The target is a CopG family transcriptional regulator from Acidobacteriota.

Target sequence: MERDNLMHGARTALNTNSDTRAWAEEYLKAKTREEMPDLSDEDFEKHWKYHKPEIMHADAAEAMQAYRDRQK

Starting minibinder: MSEEKKRLIRRFKEAAKRQEEKLLRKTDDPIVIRFYRYFARQALKQVLESAEGSVDELEENVNYLARAADRFVSSVP

This is the structural model for those sequences.
């Protein structure tokens, strides 16, 4: 099997499995929350919800690797 | 790294910078700006990781993430 684009594979996996997507969202939310520890929960939640789609596009491959690592 | 890959990475960096400049003209909200800068940092990391693969993979990811940057900034009122 030739090497596929890691971003494409990660996007496909997230789009085809709701449990995987939910896990990846929570993983990336926690990662992003740690980057901005000074924001209130209200400000973080509001902005995360609004910007989540693009952040997930940028970090999909990392989220999928973390998901696979958790499952063994 | 090949010259083609160097040009593709530069193209992404320039696109992301141009979108940051547009964002700064659209909003003064420091939280929006921080989220964009975080997004752009993660996107660049993914672009650089893609450079370990083929030129085609890198180009596809550069185009995809430049479009994501455009969507991010376009969605800001």
């Amino acid at each position: 099997m030739e090497r596929d684009n890691l971003m494409h594979g990660a996007r496909t996996a997230l789009n085809t499995n709701s449990d995987t997507r939910a896990w990846a969202e929570e993983y990336l939310k926690a990662k992003t929350r740690e980057e901005m520890p000074d924001l209130s929960d209200e400000d973080f939640e509001k902005h995360w919800k609004y910007h989540k789609p693009e952040i997930m596009h940028a970090d999909a491959a990392e989220a999928m690797q973390a998901y696979r690592d958790r499952q063994k | 790294m090949s010259e083609e890959k160097k040009r593709l990475i530069r193209r992404f960096k320039e696109a992301a910078k141009r979108q940051e400049e547009k964002l700064l003209r659209k909003t003064d909200d420091p939280i929006v700006i921080r989220f964009y800068r975080y997004f752009a940092r993660q996107a660049l990391k993914q672009v650089l990781e893609s450079a370990e693969g083929s030129v085609d993979e890198l180009e596809e990811n550069v185009n995809y993430l430049a479009r994501a940057a455009d969507r991010f900034v376009s969605s800001v009122p």

Every structure and effect here comes from comparing computed models of the complex, and none is measured.

The first step combines R41K, A68G and R71E. Binder R41 and R71 form salt bridges with target E35 and E54, while A68 grazes target E54 and H57. Is this variant predicted to bind worse? Yes, far worse, with no reliable placement, so the starting design remains the baseline. Putting an acid beside E54 may turn attraction into repulsion, and glycine may loosen the helix.

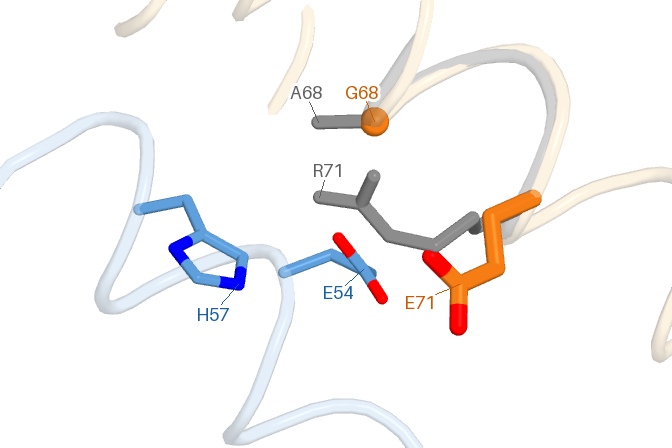
R71E and A68G overlaid on the earlier pose, with old side chains gray, new ones orange, and target E54 and H57 blue. Only one of the repeated predictions is pictured each time, with dashes for its possible hydrogen bonds; some don't hold up in repeat predictions, and the text doesn't count them.

Binder F35 nestles among target T32, M36, F44, H47, W48, H51 and I55, while binder E60 skims target N5, H8 and R11. How do F35Q and E60Q change predicted affinity? They lower it sharply. The model cannot settle the complex, plausibly because polar glutamine fills a largely hydrophobic pocket poorly.

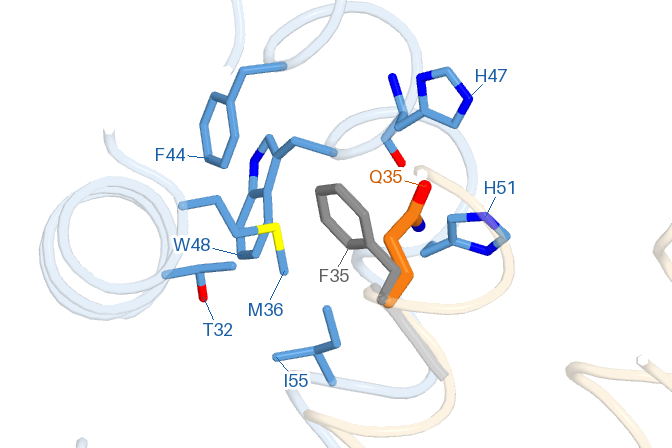
F35Q on the earlier pose, among target T32, M36, F44, H47, W48, H51 and I55.

Binder Q42 hydrogen-bonds to target D59. Is Q42E predicted to be affinity-enhancing, affinity-reducing or neutral? Strongly affinity-reducing. No convincing complex forms, and in this sequence the new charge may be repelled by D59.

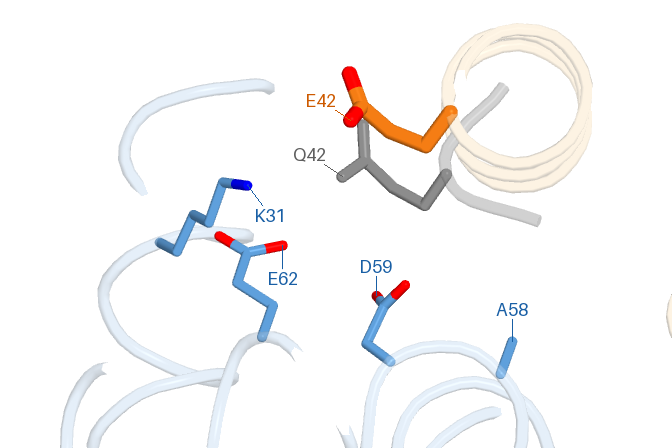
Q42E beside target K31, A58, D59 and E62.

Would R41K alone, altering the bridge to target E35, be expected to bind better or worse than the baseline? About the same, so it is not kept. Lysine hardly reaches E35, but binder E60 now pairs with target R11 and binder P77 meets target Y50, perhaps compensating.

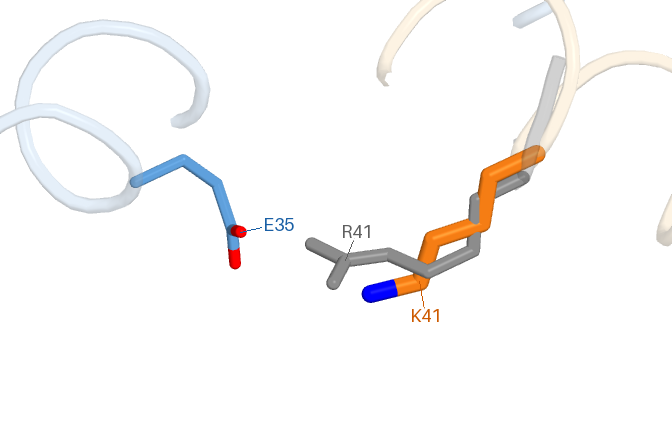
R41K beside target E35.

Binder V32 lightly touches target H47 and H51. Is the V32T variant a weaker or stronger partner in the model? Stronger, it appears, and it becomes the baseline. Threonine touches the same histidines just as lightly, so its contacts do not explain the gain. Elsewhere, binder K45 moves away from the like charge of target K31, and binder Y38 loses its packing against target I55.

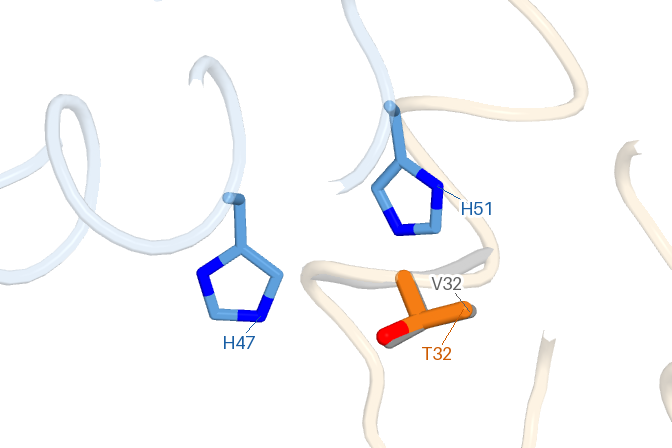
V32T beside target H47 and H51.

Binder Q42 still bonds to target D59, and binder Y64 lies against target M7, R11 and H57. Do Q42E and Y64D together raise predicted binding? They do, and both are carried forward. D64 makes a salt bridge with target R11 and a hydrogen bond to H57. E42 pairs with target K31 despite the nearby acids D59 and E62, and binder Y38 also bonds to K31. Since Q42E fared badly alone, its effect seems to depend on Y64D, V32T or both.

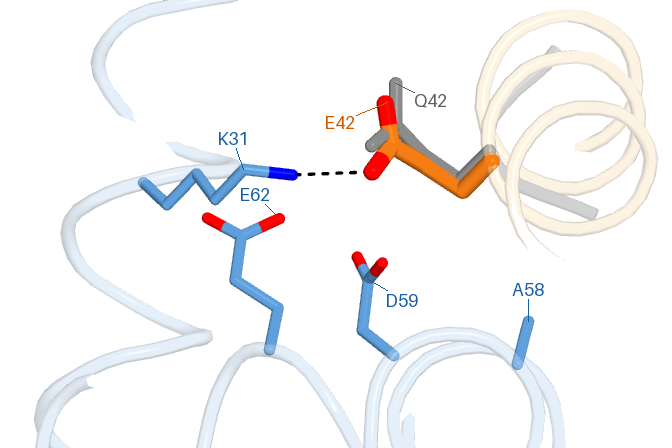
Q42E among target K31, A58, D59 and E62.

Binder R34 rests on target M36 and pairs with D38, next to the pocket holding binder F35. Is a variant with R34W and F35T predicted to bind worse? Yes, much worse, with no dependable pose. Tryptophan cannot keep the salt bridge, and threonine is probably too small for the pocket.

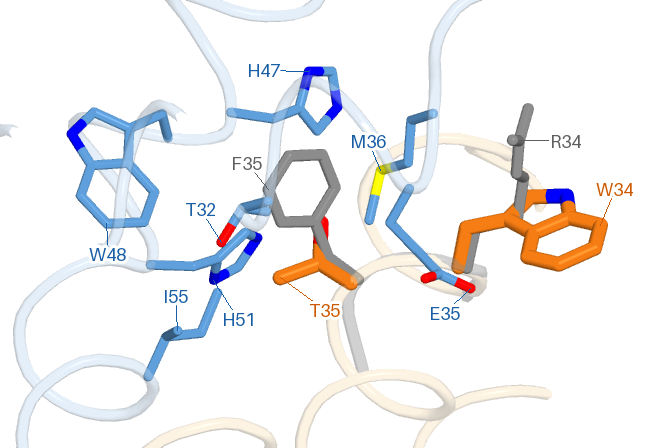
F35T and R34W on the earlier pose, near target M36, H47, W48, H51 and I55.

R34P, F35R and F72E alter those same positions plus the binder ring lying against target H51 and E54. How does computed affinity change? It falls steeply, and the binder's placement becomes uncertain. Proline may disrupt the helix, while two charged side chains are unlikely to reproduce aromatic packing.

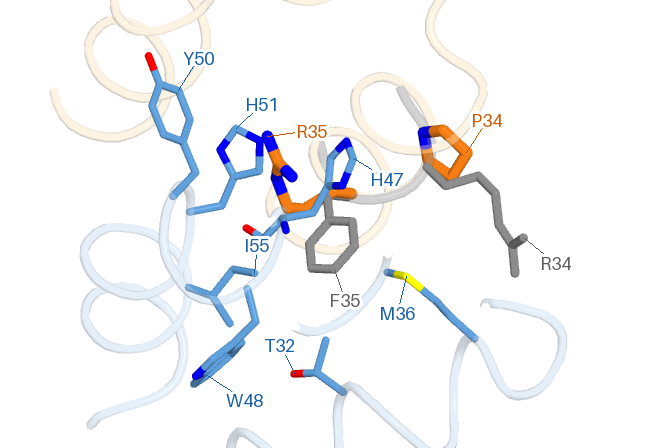
F35R and R34P on the earlier pose, near target M36, H47, W48, Y50 and H51.

Binder Y38 bonds to target K31 and covers T32, E35, M36 and I55; binder N61 bonds to target N5 and touches M7. Are Y38E and N61Q together expected to enhance affinity, reduce it or leave it alone? They reduce it greatly. With no trustworthy structure, this step cannot separate the two substitutions.

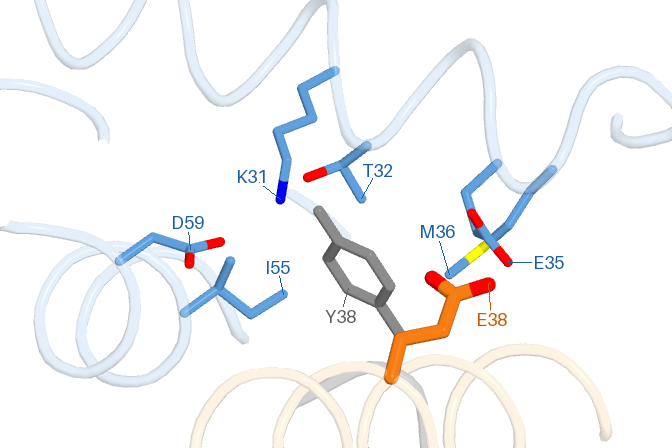
Y38E on the earlier pose, near target K31, T32, E35, M36, I55 and D59.

Would Y38E alone, removing that same ring, be predicted to bind better or worse than the baseline? Far worse, again without a settled pose, so this substitution is damaging by itself. Glutamate probably sacrifices broad packing while bringing negative charge near target E35 and D59.

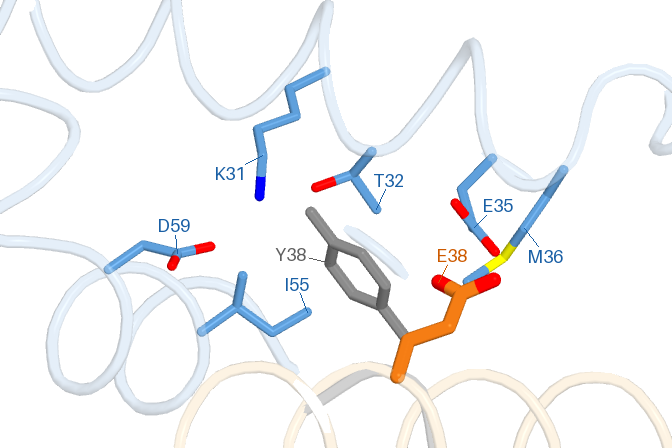
Y38E alone on the earlier pose, near target K31, E35, M36 and D59.

Binder T32 brushes target H47 and H51, while binder E42 and R71 pair with target K31 and E54. Do T32K, E42V and R71K make a weaker or stronger modelled partner? Much weaker, it appears, and no clear arrangement emerges. Valine cannot pair with K31, though either lysine could also contribute to the loss.

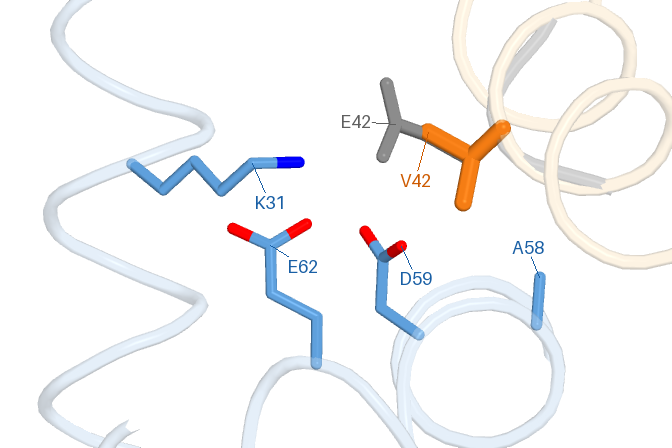
E42V on the earlier pose, near target K31, A58, D59 and E62.

Binder F35 fills its pocket, and binder E60 now hydrogen-bonds to target N5. Do F35L and E60R raise predicted binding? They don't; they lower it severely, leaving the docking uncertain. Leucine may be a poor stand-in for a flat ring, or arginine may be repelled by target R11.

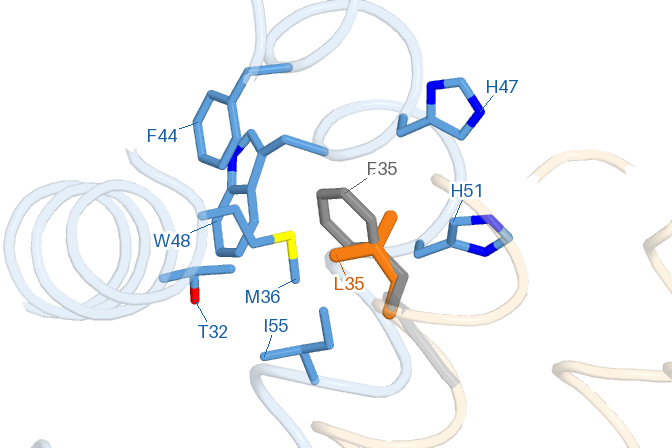
F35L on the earlier pose, among target M36, F44, H47, W48, H51 and I55.

Binder A68 scarcely reaches target E54 and H57, and binder F72 leans on target H51 and E54. Is the variant with A68V and F72W expected to bind worse? Yes, worse. Valine packs against E54 and H57 and tryptophan reaches target I55, but binder F39 loses I55 and binder R71 loses its bridge to E54. The added bulk seems to displace useful neighbours.

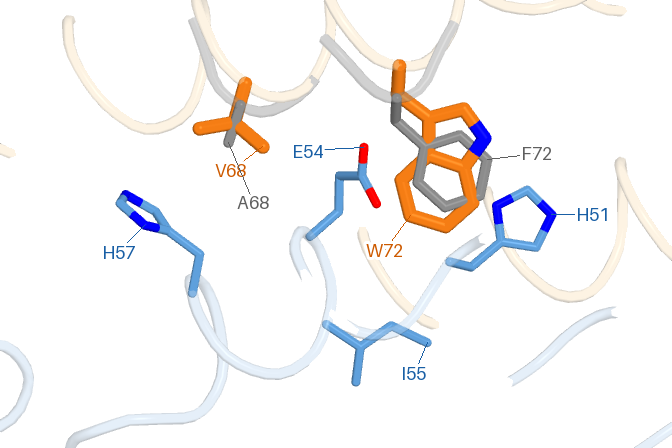
F72W and A68V beside target H51, E54, I55 and H57.

Binder Q46 rests on target M7, whereas binder P30 and E49 have no lasting target contact. How do P30K, Q46S and E49A change predicted affinity? They raise it, and all three join the baseline. K30 stays clear of the target, and S46 and A49 only graze it around M7. Binder S50 now packs against M7, binder E57 bonds to the backbone of target L6, and binder N61 switches its hydrogen bond from target N5 to R11. Smaller side chains may let this region fit more closely, though no single substitution can be credited.

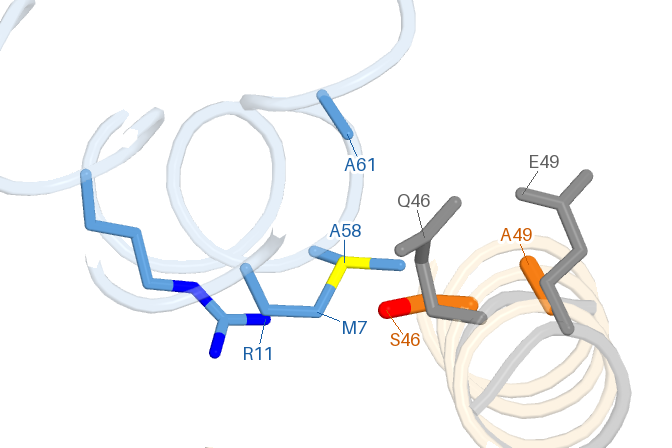
Q46S and E49A near target M7, R11, A58 and A61.

Binder Y38 still bonds to target K31 and spans T32, E35, M36 and I55. Does Y38I count as enhancing, reducing or neutral for computed affinity? Reducing. Isoleucine holds on to E35 and M36 but loses the rest, suggesting that a hydrophobic side chain does part of the job, while tyrosine's reach and hydroxyl add more.

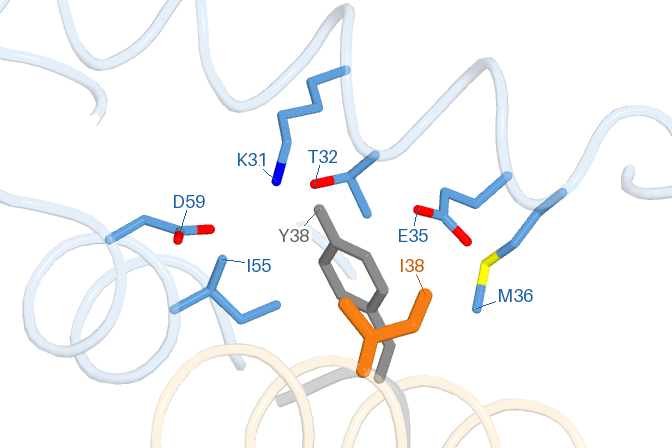
Y38I near target K31, T32, E35, M36, I55 and D59.

Binder I31 sits against target L39, D43 and H47, binder E57 meets target N5 and L6, and binder D64 engages target R11 and H57. Would I31L, E57D and D64R give better or worse predicted binding than the baseline? Far worse, with no credible pose. Arginine facing R11 is a natural suspect, but the other changes are not tested separately.

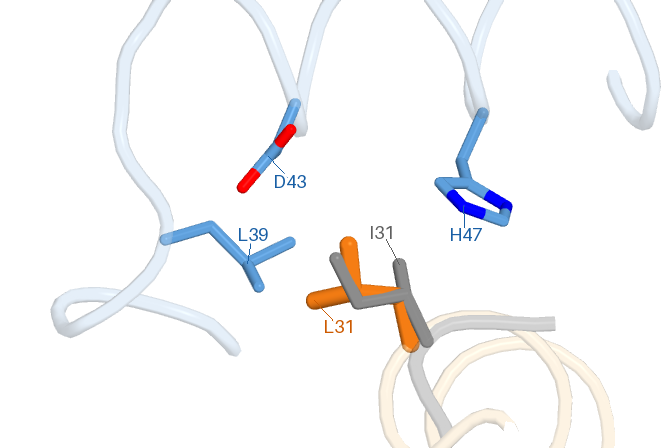
I31L beside target L39, D43 and H47.

Binder R34 pairs with target D38 and touches M36, and binder E60 bonds to target N5. Is the variant with R34E and E60R a weaker or stronger partner in the model? Much weaker, it appears, and it cannot be placed reliably. Both charge reversals could create repulsion, with target D38 and R11 respectively.

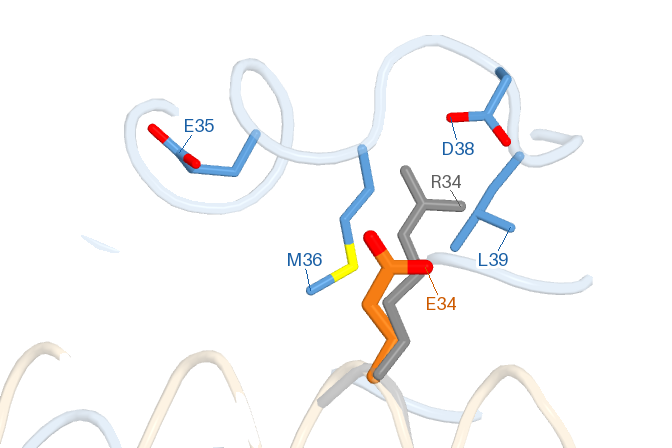
R34E on the earlier pose, near target E35, M36, D38 and L39.

The best design carries P30K, V32T, Q42E, Q46S, E49A and Y64D, and is predicted to bind far better than the start.

Its sequence: MSEEKKRLIRRFKEAAKRQEEKLLRKTDDKITIRFYRYFAREALKSVLASAEGSVDELEENVNDLARAADRFVSSVP

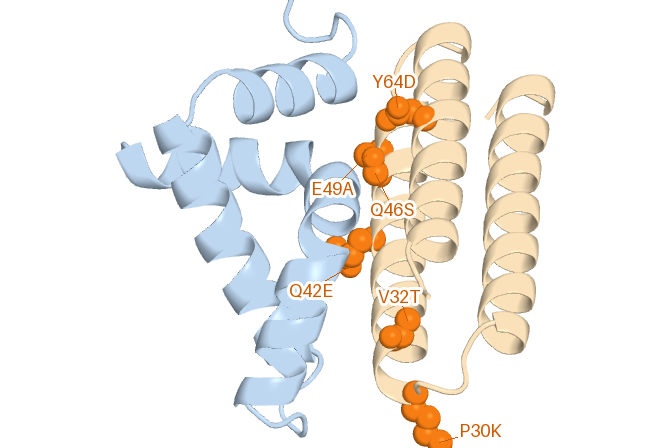
The final complex, with the target pale blue, the binder pale orange and the changed side chains as orange spheres.

The predictions favor a binder with an aromatic core: F35 in the pocket around target W48, Y38 reaching from target K31 to M36, and F39 and F72 beside target E54. Around it they favor complementary charges, with binder R34, E42, D64 and R71 facing target D38, K31, R11 and E54, although E42 succeeds only alongside binder T32 and D64. Binder position 41 accepts arginine or lysine, and small residues at 46 and 49 appear to suit the surface near target M7. They argue against replacing the rings at binder positions 35 and 38, reversing charges around the rim, and enlarging 68 and 72 together. Of these warnings, only the one for Y38 rests on single substitutions.